# Designing a Minibinder Against a Thioesterase: Charge Pairs Around a Greasy Strip

## The chemical problem

The target is the hydroxyphenylacetyl-CoA thioesterase PaaI from Clostridia, possibly one domain of a longer protein. Enzymes of this kind split the thioester bond that links an acyl group to coenzyme A. The binder is a minibinder of 89 residues, built mostly from helices.

Target sequence: MENKIIAELKEKFLEDRYPQFLGIKLLKLEDGRAEVEMVVEKEHLNLFGITHGGVIFSLADTALGLASNSSGQNSVALNCSINFIKATKSGEVLRAEAVEVKRTRKTGVYTVNVFDSQNNLVALATGTCYILSNQK

Starting binder sequence: GVKPFSEEELKEKYPEFIEYLKERYGESEPEFSEEEIREILKAAKKFAKEEDIPFDTAALGFYVRLRNEAELSPEAGRKMMEKIKKAAQ

Predicted starting complex, target first:
């Protein structure tokens, strides 16, 4: 049986317009873990004809936000660093997987891997999130 | 340009693609008709050559596009299917 916190977050994600604008869809959501996917379209390409780094970051950030909020406590990103590893182009399918490394009362640390459809690493991100307190 | 798949080629490619989708997304995939999937494969052959990407990559891309639009609404799914049919010729 799917946990109530996860089900509610999935419903809230359907209302998040920016990932929808980019074509980002949720594949999997668990406590501390999220997978999202998108197809690279021509509108996502930079001037060199490869996927814009900002688009790849947006996919990774979406996974990070879902993974960090999966505990039921609201959290916001404090820092996110990304390395772009492999160029991709129109027609390719990108998948981001965010996984919790460590969560304390106030912070969460996550890694996000972005893969192409052949499971080659496209990008790697690390993010730190601040956990908002209901007591505040 | 690009030669369409023969019926014999489609008979080979179709089960390979179905198995790939099940491995990637689960045993309930796909939720589209055989005819719809065959149109995806035809479009993917042309797109893969035109864009110089692997056939399997192109096929997955069309599948994901269709699934994403169909999840929005039946009308969006039908419009995407029409685009795929046009790409397949």

The site mixes two kinds of surface. Target strands present nonpolar side chains, Leu27, Val39, Val40 and Val93, beside the bare backbone of Gly91. Around them sit charges of both signs: Lys25, Lys89 and Arg95 are positive, while Glu37, Glu41 and Glu92 are negative. Target loops add the polar residues Ser90, Ser117 and Gln118. A binder therefore has to cover a greasy strip without leaving the surrounding charges unpaired.

The starting design met this surface with three helices and a loop. In helix 1, binder Tyr20 hydrogen-bonded to the backbone of target Ser117, Arg24 formed a salt bridge with target Glu37, and Tyr25 hydrogen-bonded to the same glutamate. In helix 2 and the loop after it, binder Phe47 and Ile53 lay against target Gly91. Helix 3 supplied Thr57, Leu60, Val64, Arg65, Arg67, Asn68 and Glu71, a mixture of nonpolar, polar and charged contacts.

Every structure and every verdict on binding below was computed, and nothing was tested in the laboratory. Each variant was compared with the baseline, meaning the best design up to that point.

## Y25D + G61E + R65Y

This variant changed one residue in helix 1 and two in helix 3. It was predicted to destabilize the complex strongly, so the starting design remained the baseline. Binder Tyr25 had hydrogen-bonded to target Glu37 and lain against it, Gly61 had only grazed Val39, Gly91 and Val93, and Arg65 had paired with Glu41 while covering Val39. The model could not place the variant reliably, so its new contacts cannot be read. One likely contributor is charge: Asp25 would put a second acid near target Glu37. The three substitutions came together, however, and their effects cannot be separated.

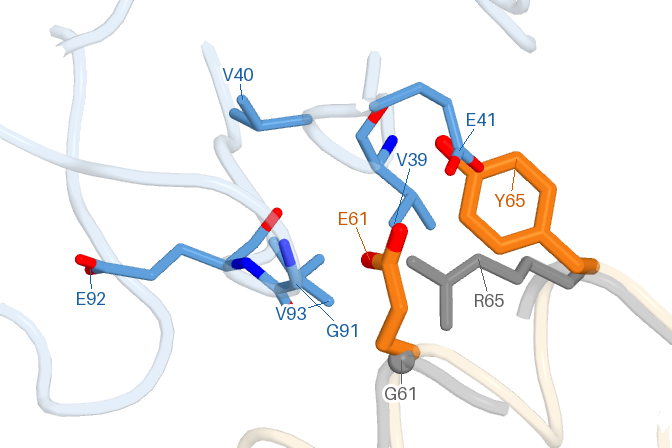
Close-up of R65Y and G61E laid onto the earlier design's pose, with the old side chains in gray, the new ones in orange and target residues, including Val39, Glu41 and Gly91, in blue. Throughout, dashed lines are the polar contacts of just the one model drawn; some don't hold up in repeat predictions, and the text doesn't count them.

## R67L

Here a single substitution in helix 3 replaced a positive side chain with a nonpolar one. The complex was again predicted to be strongly destabilized, and the baseline did not change. Binder Arg67 had formed a salt bridge with target Glu37. Leucine carries no charge and cannot replace that pairing, which probably accounts for at least part of the loss. The predicted pose was too uncertain to show what Leu67 touched instead.

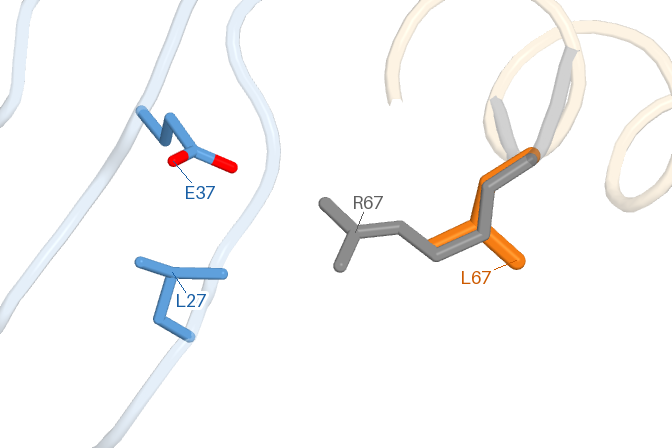
Close-up of R67L laid onto the earlier design's pose, with target Leu27 and Glu37.

## I53W + L60S + R65M

One loop residue and two helix 3 residues changed together. The prediction was a strong destabilization, and the variant was set aside. In the baseline, binder Ile53 rested on target Lys89 and Gly91, Leu60 covered Val93, and Arg65 paired with Glu41 and lay over Val39. Serine is smaller and more polar than leucine, so L60S plausibly weakened the cover over Val93. No trustworthy binding arrangement emerged, and the shares of the three substitutions remain unknown.

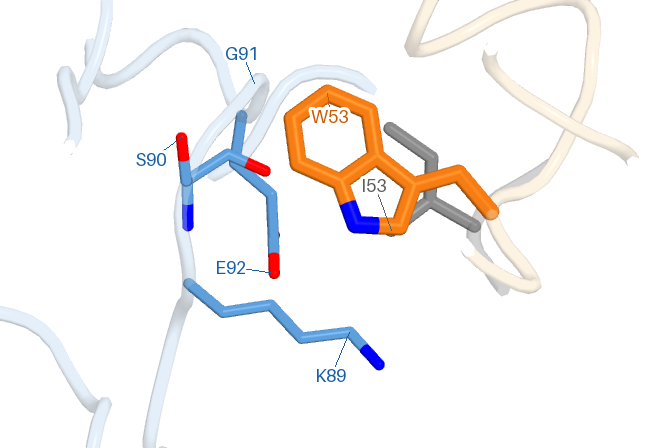
Close-up of I53W laid onto the earlier design's pose, with target Lys89, Ser90, Gly91 and Glu92.

## R24M + F47Y + R65Y

This variant removed two arginines, one from helix 1 and one from helix 3, and added a hydroxyl group to the aromatic ring at position 47 in helix 2. It was predicted to destabilize the complex strongly, leaving the baseline in place. Binder Arg24 had paired with target Glu37, although it also sat close to the like-charged Arg95. Arg65 had paired with Glu41, and Phe47 had lain against Gly91. Losing two positive charges that faced target acids is a reasonable explanation. The result says little about F47Y, because the three changes were not separated and the pose was unreliable.

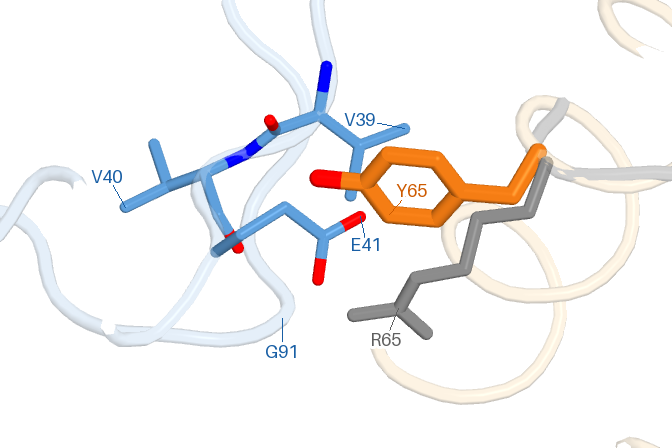
Close-up of R65Y laid onto the earlier design's pose, with target Val39, Val40, Glu41 and Gly91.

## R65Q

Only helix 3 position 65 changed, from arginine to glutamine. Even this modest-looking substitution was predicted to destabilize the complex strongly, and the baseline was kept. Binder Arg65 had both covered target Val39 and formed a salt bridge with Glu41. Glutamine is polar but neutral, so the likeliest reason is the lost charge pairing. Because nothing else changed, the predicted penalty belongs to this position, though the model gave no dependable view of the new contacts.

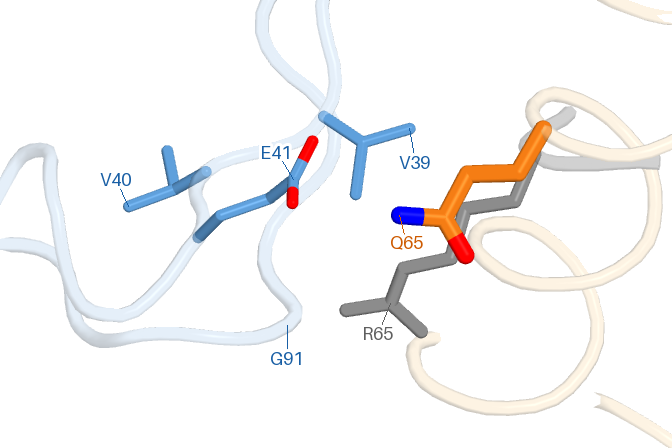
Close-up of R65Q, with target Val39, Val40, Glu41 and Gly91.

## R24I

Another single substitution put a nonpolar isoleucine in place of the helix 1 arginine. A strong destabilization was predicted, so Arg24 stayed in the baseline. This position was ambiguous beforehand: binder Arg24 paired with target Glu37 but also lay near Arg95, which has the same charge. Removing the arginine would ease that repulsion, yet it would also give up the salt bridge. The outcome suggests that the attraction mattered more, although the variant's own pose was too uncertain to confirm it.

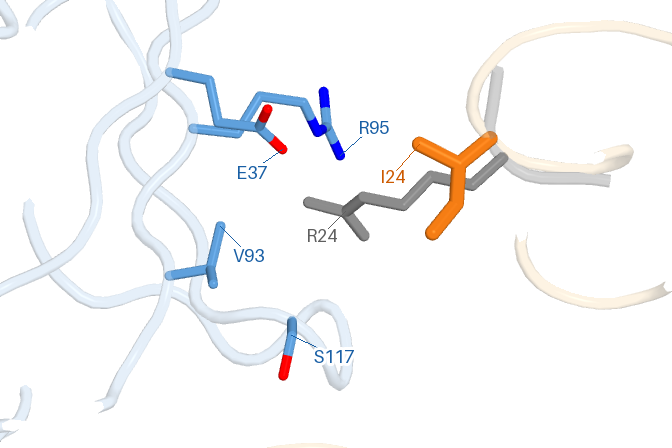
Close-up of R24I laid onto the earlier design's pose, with target Glu37, Val93, Arg95 and Ser117.

## F5L + E23K + F47Y

This variant changed a loop residue near the start of the chain, one residue in helix 1 and one in helix 2. It was predicted to stabilize the complex, and all three substitutions passed into the new baseline. Neither position 5 nor position 23 had a steady target contact before or after the change. At position 47, phenylalanine had lain against target Gly91. Tyrosine kept that contact, reached Ser90, and hydrogen-bonded to Ser90 and to the backbone of Gly91. The added hydroxyl is a plausible source of the gain, since phenylalanine cannot form such bonds, but F5L and E23K may also have contributed.

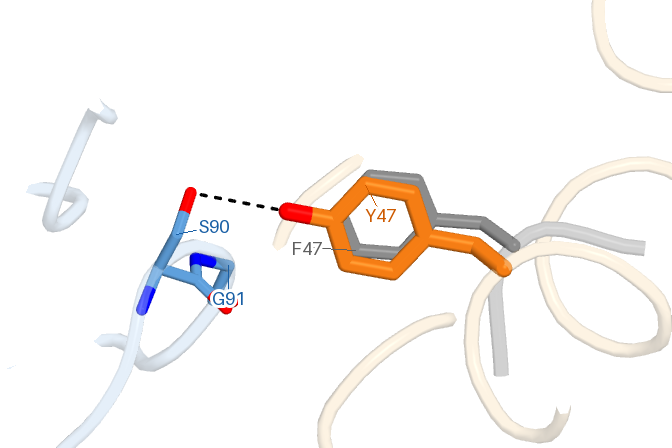
Close-up of F47Y, with target Ser90 and Gly91.

## D56Q

A single substitution at the start of helix 3 replaced an acid with its neutral, slightly longer relative glutamine. The complex was predicted to be stabilized, and Gln56 joined the baseline. Neither residue touched the target steadily. Elsewhere, binder Thr57 gained contact with target Ser117, while Tyr47 lost its hydrogen bonds to Ser90 and the Gly91 backbone along with its packing on Ser90. The contacts therefore do not explain the improvement. They also caution against treating the Tyr47 hydrogen bonds as indispensable.

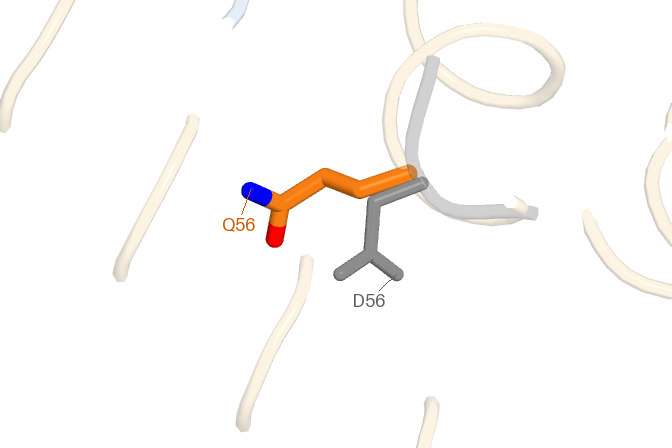
Close-up of D56Q, where no target residue is close enough to be drawn.

## A87V

This substitution enlarged a small nonpolar side chain in helix 4, near the end of the binder. It was predicted to leave the stability of the complex essentially unchanged, and the baseline kept Ala87. Neither alanine nor valine made a steady contact with the target. A small change in size away from the interface would not be expected to matter much, and the prediction agrees.

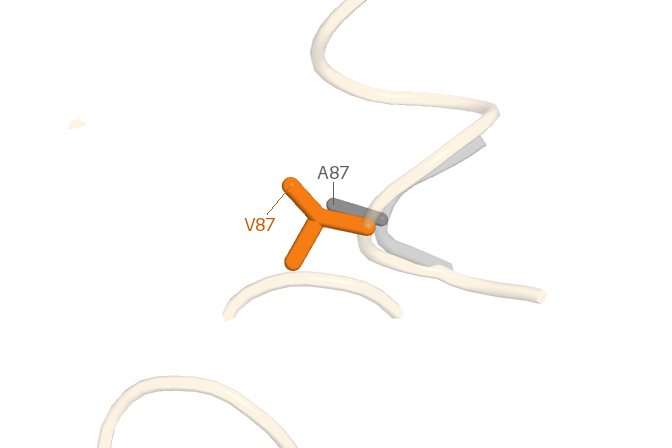
Close-up of A87V, where no target residue is close enough to be drawn.

## R24P + L60R + E71R

One helix 1 residue and two helix 3 residues were replaced. The variant was predicted to destabilize the complex strongly and was not carried forward. Binder Arg24 had paired with target Glu37, Leu60 had covered Val93, and Glu71 had formed a salt bridge with Lys25. E71R reverses the charge facing that lysine, so repulsion is a likely part of the problem. Proline within a helix and a charged residue over a valine could also do harm. The combined result cannot rank these effects, and no reliable pose was available to help.

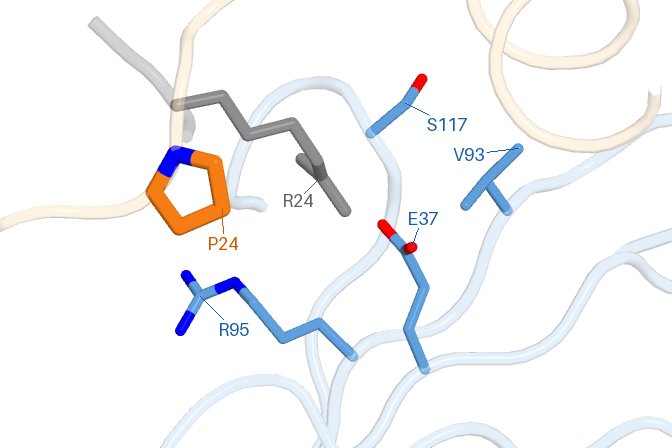
Close-up of R24P laid onto the earlier design's pose, with target Glu37, Val93, Arg95 and Ser117.

## Y47Q + E51V + P54L

Two helix 2 residues and one loop residue changed here. Strong destabilization was predicted, and the baseline was retained. Binder Tyr47 had lain against target Gly91, the backbone of Glu51 had hydrogen-bonded to Lys89, and Pro54 had come only lightly into contact with Gln118. Glutamine lacks an aromatic ring, so Y47Q may have weakened the cover over Gly91. That remains a tentative reading, since the three substitutions were inseparable and the complex could not be placed with confidence.

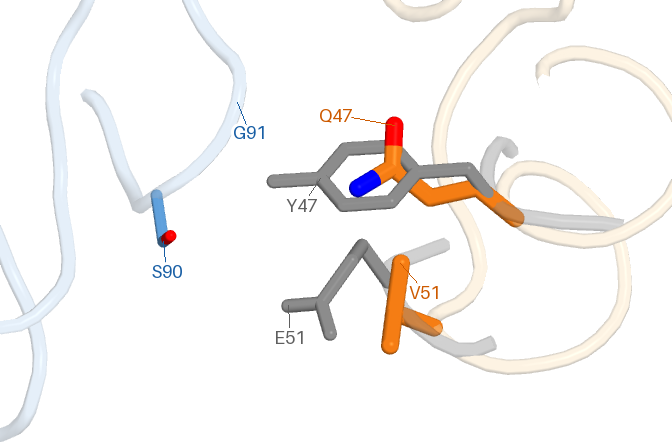
Close-up of E51V and Y47Q laid onto the earlier design's pose, with target Ser90 and Gly91.

## E36Q

In helix 2, a negative glutamate became a neutral glutamine of similar size. The predicted stability of the complex barely moved, and Glu36 stayed in the baseline. Position 36 had no steady target contact with either side chain. With no partner on the target to lose, removing this charge would be expected to have little direct effect.

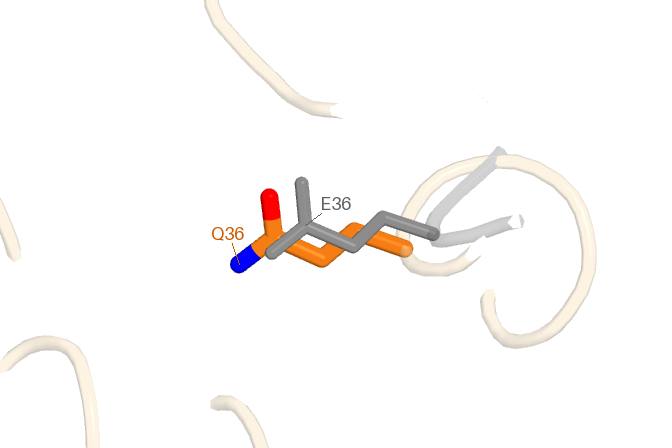
Close-up of E36Q, where no target residue is close enough to be drawn.

## E51Y + L60A + V64I

This variant altered one helix 2 residue and two nonpolar residues in helix 3. It was predicted to destabilize the complex strongly, and none of its changes was kept. The backbone of binder Glu51 had hydrogen-bonded to target Lys89, Leu60 had covered Val93, and Val64 had lain against Glu37 and Val39. Alanine is nonpolar but much smaller than leucine, so L60A probably reduced the cover over Val93. Whether E51Y or V64I did harm is unresolved, and the uncertain pose offers no answer.

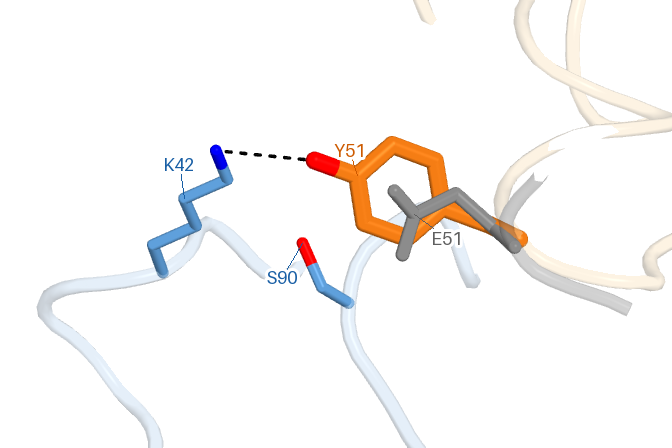
Close-up of E51Y, with target Lys42 and Ser90.

## Y20S + T57L

Two residues facing target Ser117 changed, one in helix 1 and one in helix 3. The complex was predicted to be strongly destabilized, and the baseline remained. Binder Tyr20 had hydrogen-bonded to the Ser117 backbone. Thr57 had hydrogen-bonded to Ser117 as well, while lying against it and Glu92. Leucine's side chain cannot form hydrogen bonds, and serine is far shorter than tyrosine, so both links to Ser117 were probably at risk. The variant's pose was not clear enough to show which loss, if either, dominated.

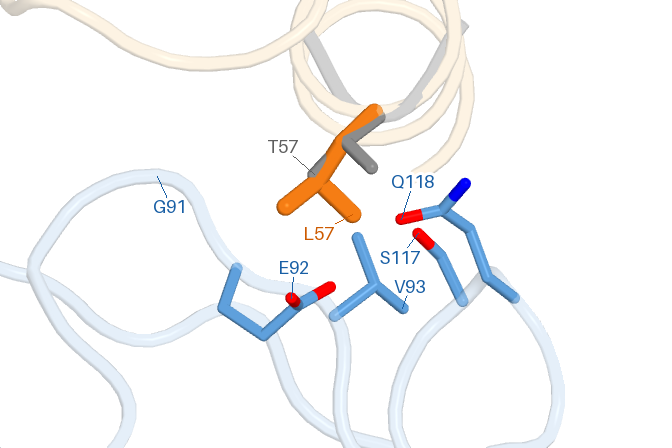
Close-up of T57L laid onto the earlier design's pose, with target Gly91, Glu92, Val93, Ser117 and Gln118.

## Y25F + L60Q

Here helix 1 lost a hydroxyl group and helix 3 exchanged a nonpolar side chain for a polar one. The variant was predicted to destabilize the complex strongly, so the baseline stood. This time the new contacts could be read. Binder Tyr25 had hydrogen-bonded to target Glu37 and lain against Glu37 and Leu27, whereas Phe25 made no steady contact. Gln60 gave up Leu60's cover over Val93 and hydrogen-bonded to Ser117 and Gln118. Tyr20 and Thr57 lost their hydrogen bonds to Ser117, while Arg24 gained packing on Leu27 and Glu37 and Tyr47 regained a bond to Ser90. New polar contacts evidently did not compensate in the prediction, perhaps because the nonpolar Val93 was left exposed.

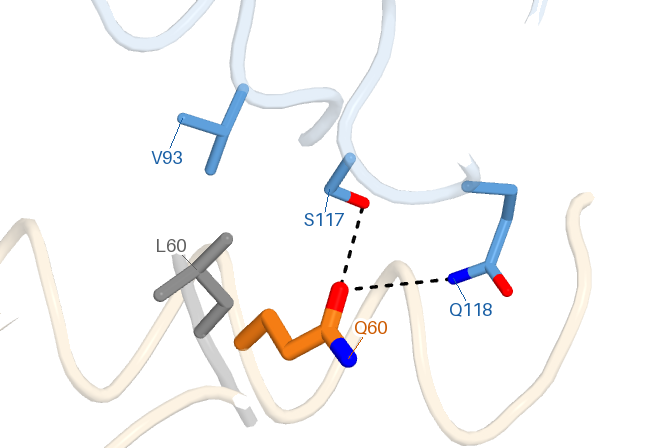
Close-up of L60Q, with target Val93, Ser117 and Gln118.

## I53E

This single loop substitution placed an acid where a nonpolar side chain had been. It was predicted to destabilize the complex plainly, though less severely than the strongest losses, and Ile53 was retained. Both side chains lay against target Lys89 and Gly91. An acid near a lysine might look favorable, but the neighboring binder residue Asp52 lost its own salt bridge with Lys89. A possible explanation is that the two acids competed for one positive charge, with no net benefit.

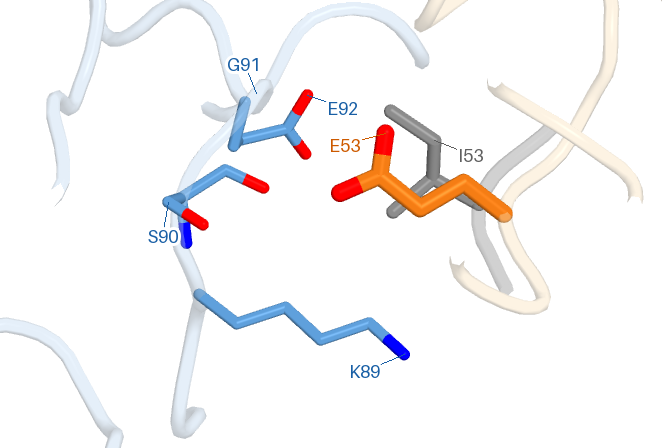
Close-up of I53E, with target Lys89, Ser90, Gly91 and Glu92.

## R24N + N68E

One substitution removed a positive charge from helix 1, and the other added a negative charge to helix 3. The prediction was strong destabilization, and the baseline was unchanged. Binder Arg24 had paired with target Glu37, and Asn68 had lain against Lys25. Asparagine is neutral, so the lost pairing at Glu37 is the simplest explanation. Glu68 might have been expected to suit Lys25, but its effect was not isolated and the pose was unreliable.

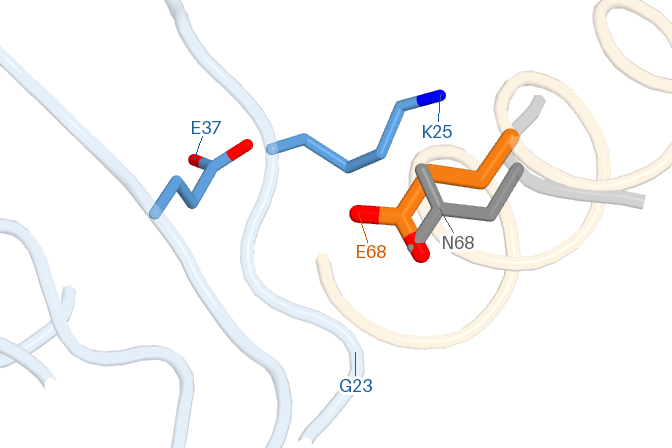
Close-up of N68E laid onto the earlier design's pose, with target Gly23, Lys25 and Glu37.

## T57S + L60F

Two helix 3 residues changed: one became slightly smaller while keeping its hydroxyl group, and the other became a larger aromatic. The variant was predicted to stabilize the complex, and both substitutions entered the baseline. Binder Ser57 kept the hydrogen bond to target Ser117, although it lost Thr57's packing on Glu92 and Ser117. Phe60 still covered Val93 and also reached Ser117. Tyr47 regained its contacts with Ser90 and the Gly91 backbone. Against these gains, Tyr25 lost its packing on Leu27, and the backbones of Glu51 and Asp52 lost hydrogen bonds to Lys89. The broader nonpolar surface of Phe60 may explain the improvement, but the pair was tested only together.

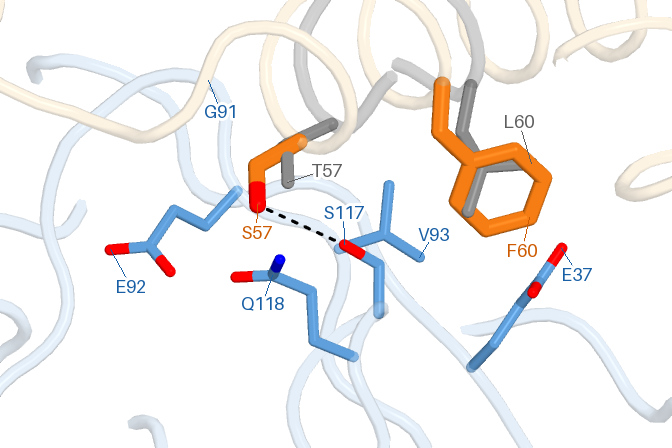
Close-up of T57S and L60F, with target Glu37, Gly91, Glu92, Val93, Ser117 and Gln118.

## Y20W + E51R

This variant enlarged an aromatic residue in helix 1 and reversed a charge in helix 2. It was predicted to destabilize the complex strongly, and the baseline was kept. Binder Tyr20 had hydrogen-bonded to the backbone of target Ser117 and lain against that residue. Trp20 lay against Gln118 instead and lost the bond. Position 51 only brushed Lys89 and Ser90 before and after, while the Asp52 backbone gained a hydrogen bond to Lys89. The lost Ser117 contacts are a plausible cause, although Arg51 also brought a positive charge near Lys89, and the two effects were not separated.

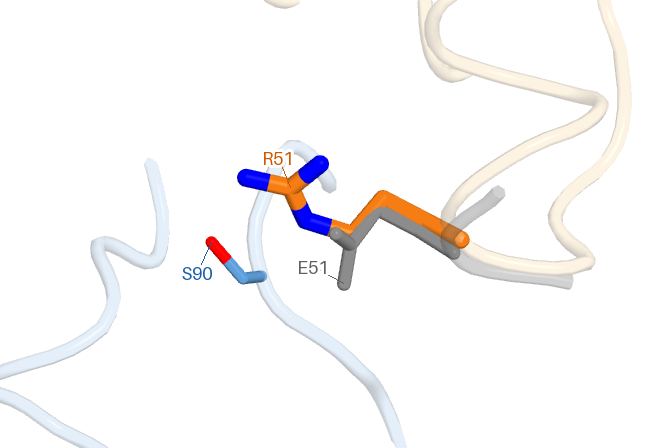
Close-up of E51R, with target Ser90.

## The best design

The T57S + L60F variant was the overall best. Relative to the starting design it carried F5L, E23K, F47Y, D56Q, T57S and L60F, and the complex was predicted to be far more stable than at the start.

Final binder sequence: GVKPLSEEELKEKYPEFIEYLKKRYGESEPEFSEEEIREILKAAKKYAKEEDIPFQSAAFGFYVRLRNEAELSPEAGRKMMEKIKKAAQ

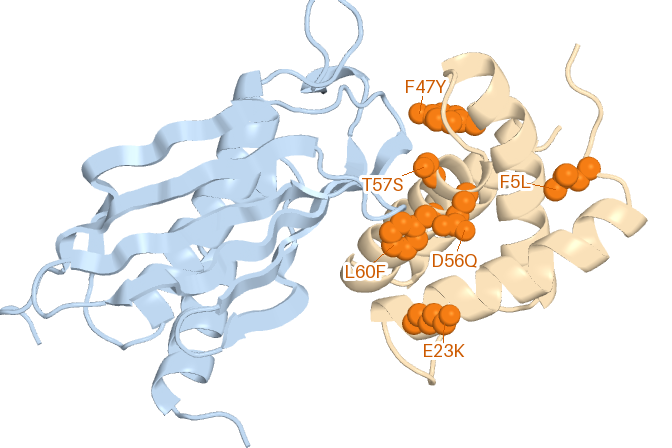
The whole final complex, with the target in pale blue, the binder in pale orange and the side chains that differ from the start as orange spheres.

## What this target wants from a binder

The predictions favor a binder that pairs the target's acids with arginines and covers its valines with nonpolar side chains. The clearest lessons come from single substitutions. Position 24 favored arginine facing target Glu37, and position 65 favored arginine facing Glu41; every neutral replacement tried at either position accompanied a strong predicted loss. Lysine was tried at neither, so a general preference for positive charge is only an inference. Arg67 also appeared important in its one test, although its salt bridge with Glu37 was not among the final design's contacts.

Position 60 seems to need a sizeable nonpolar side chain over target Val93. Serine, alanine, glutamine and arginine all appeared in losing combinations, while phenylalanine appeared in a winning one, but none was tested alone. At position 57, a small side chain with a hydroxyl group suits Ser117. Tyrosine is the best-supported choice at position 20, where it reaches the Ser117 backbone, and at position 25, where it meets Glu37. Here too, the alternatives came only in combinations.

An aromatic residue suits position 47 beside Gly91. Tyrosine can add hydrogen bonds there, but the D56Q result shows that predicted stability could improve without them. Position 53 favored isoleucine over glutamate, which leaves Lys89 to Asp52. Val64 and Asn68 contacted the target in the final design, yet their replacements were never isolated, and neither were those at position 51.

The main things to avoid are neutralizing the arginines that face Glu37 and Glu41, and putting small or polar side chains over Val93. Changes away from the interface deserve testing rather than assumptions: A87V and E36Q made little predicted difference, whereas D56Q helped for reasons the contacts do not reveal.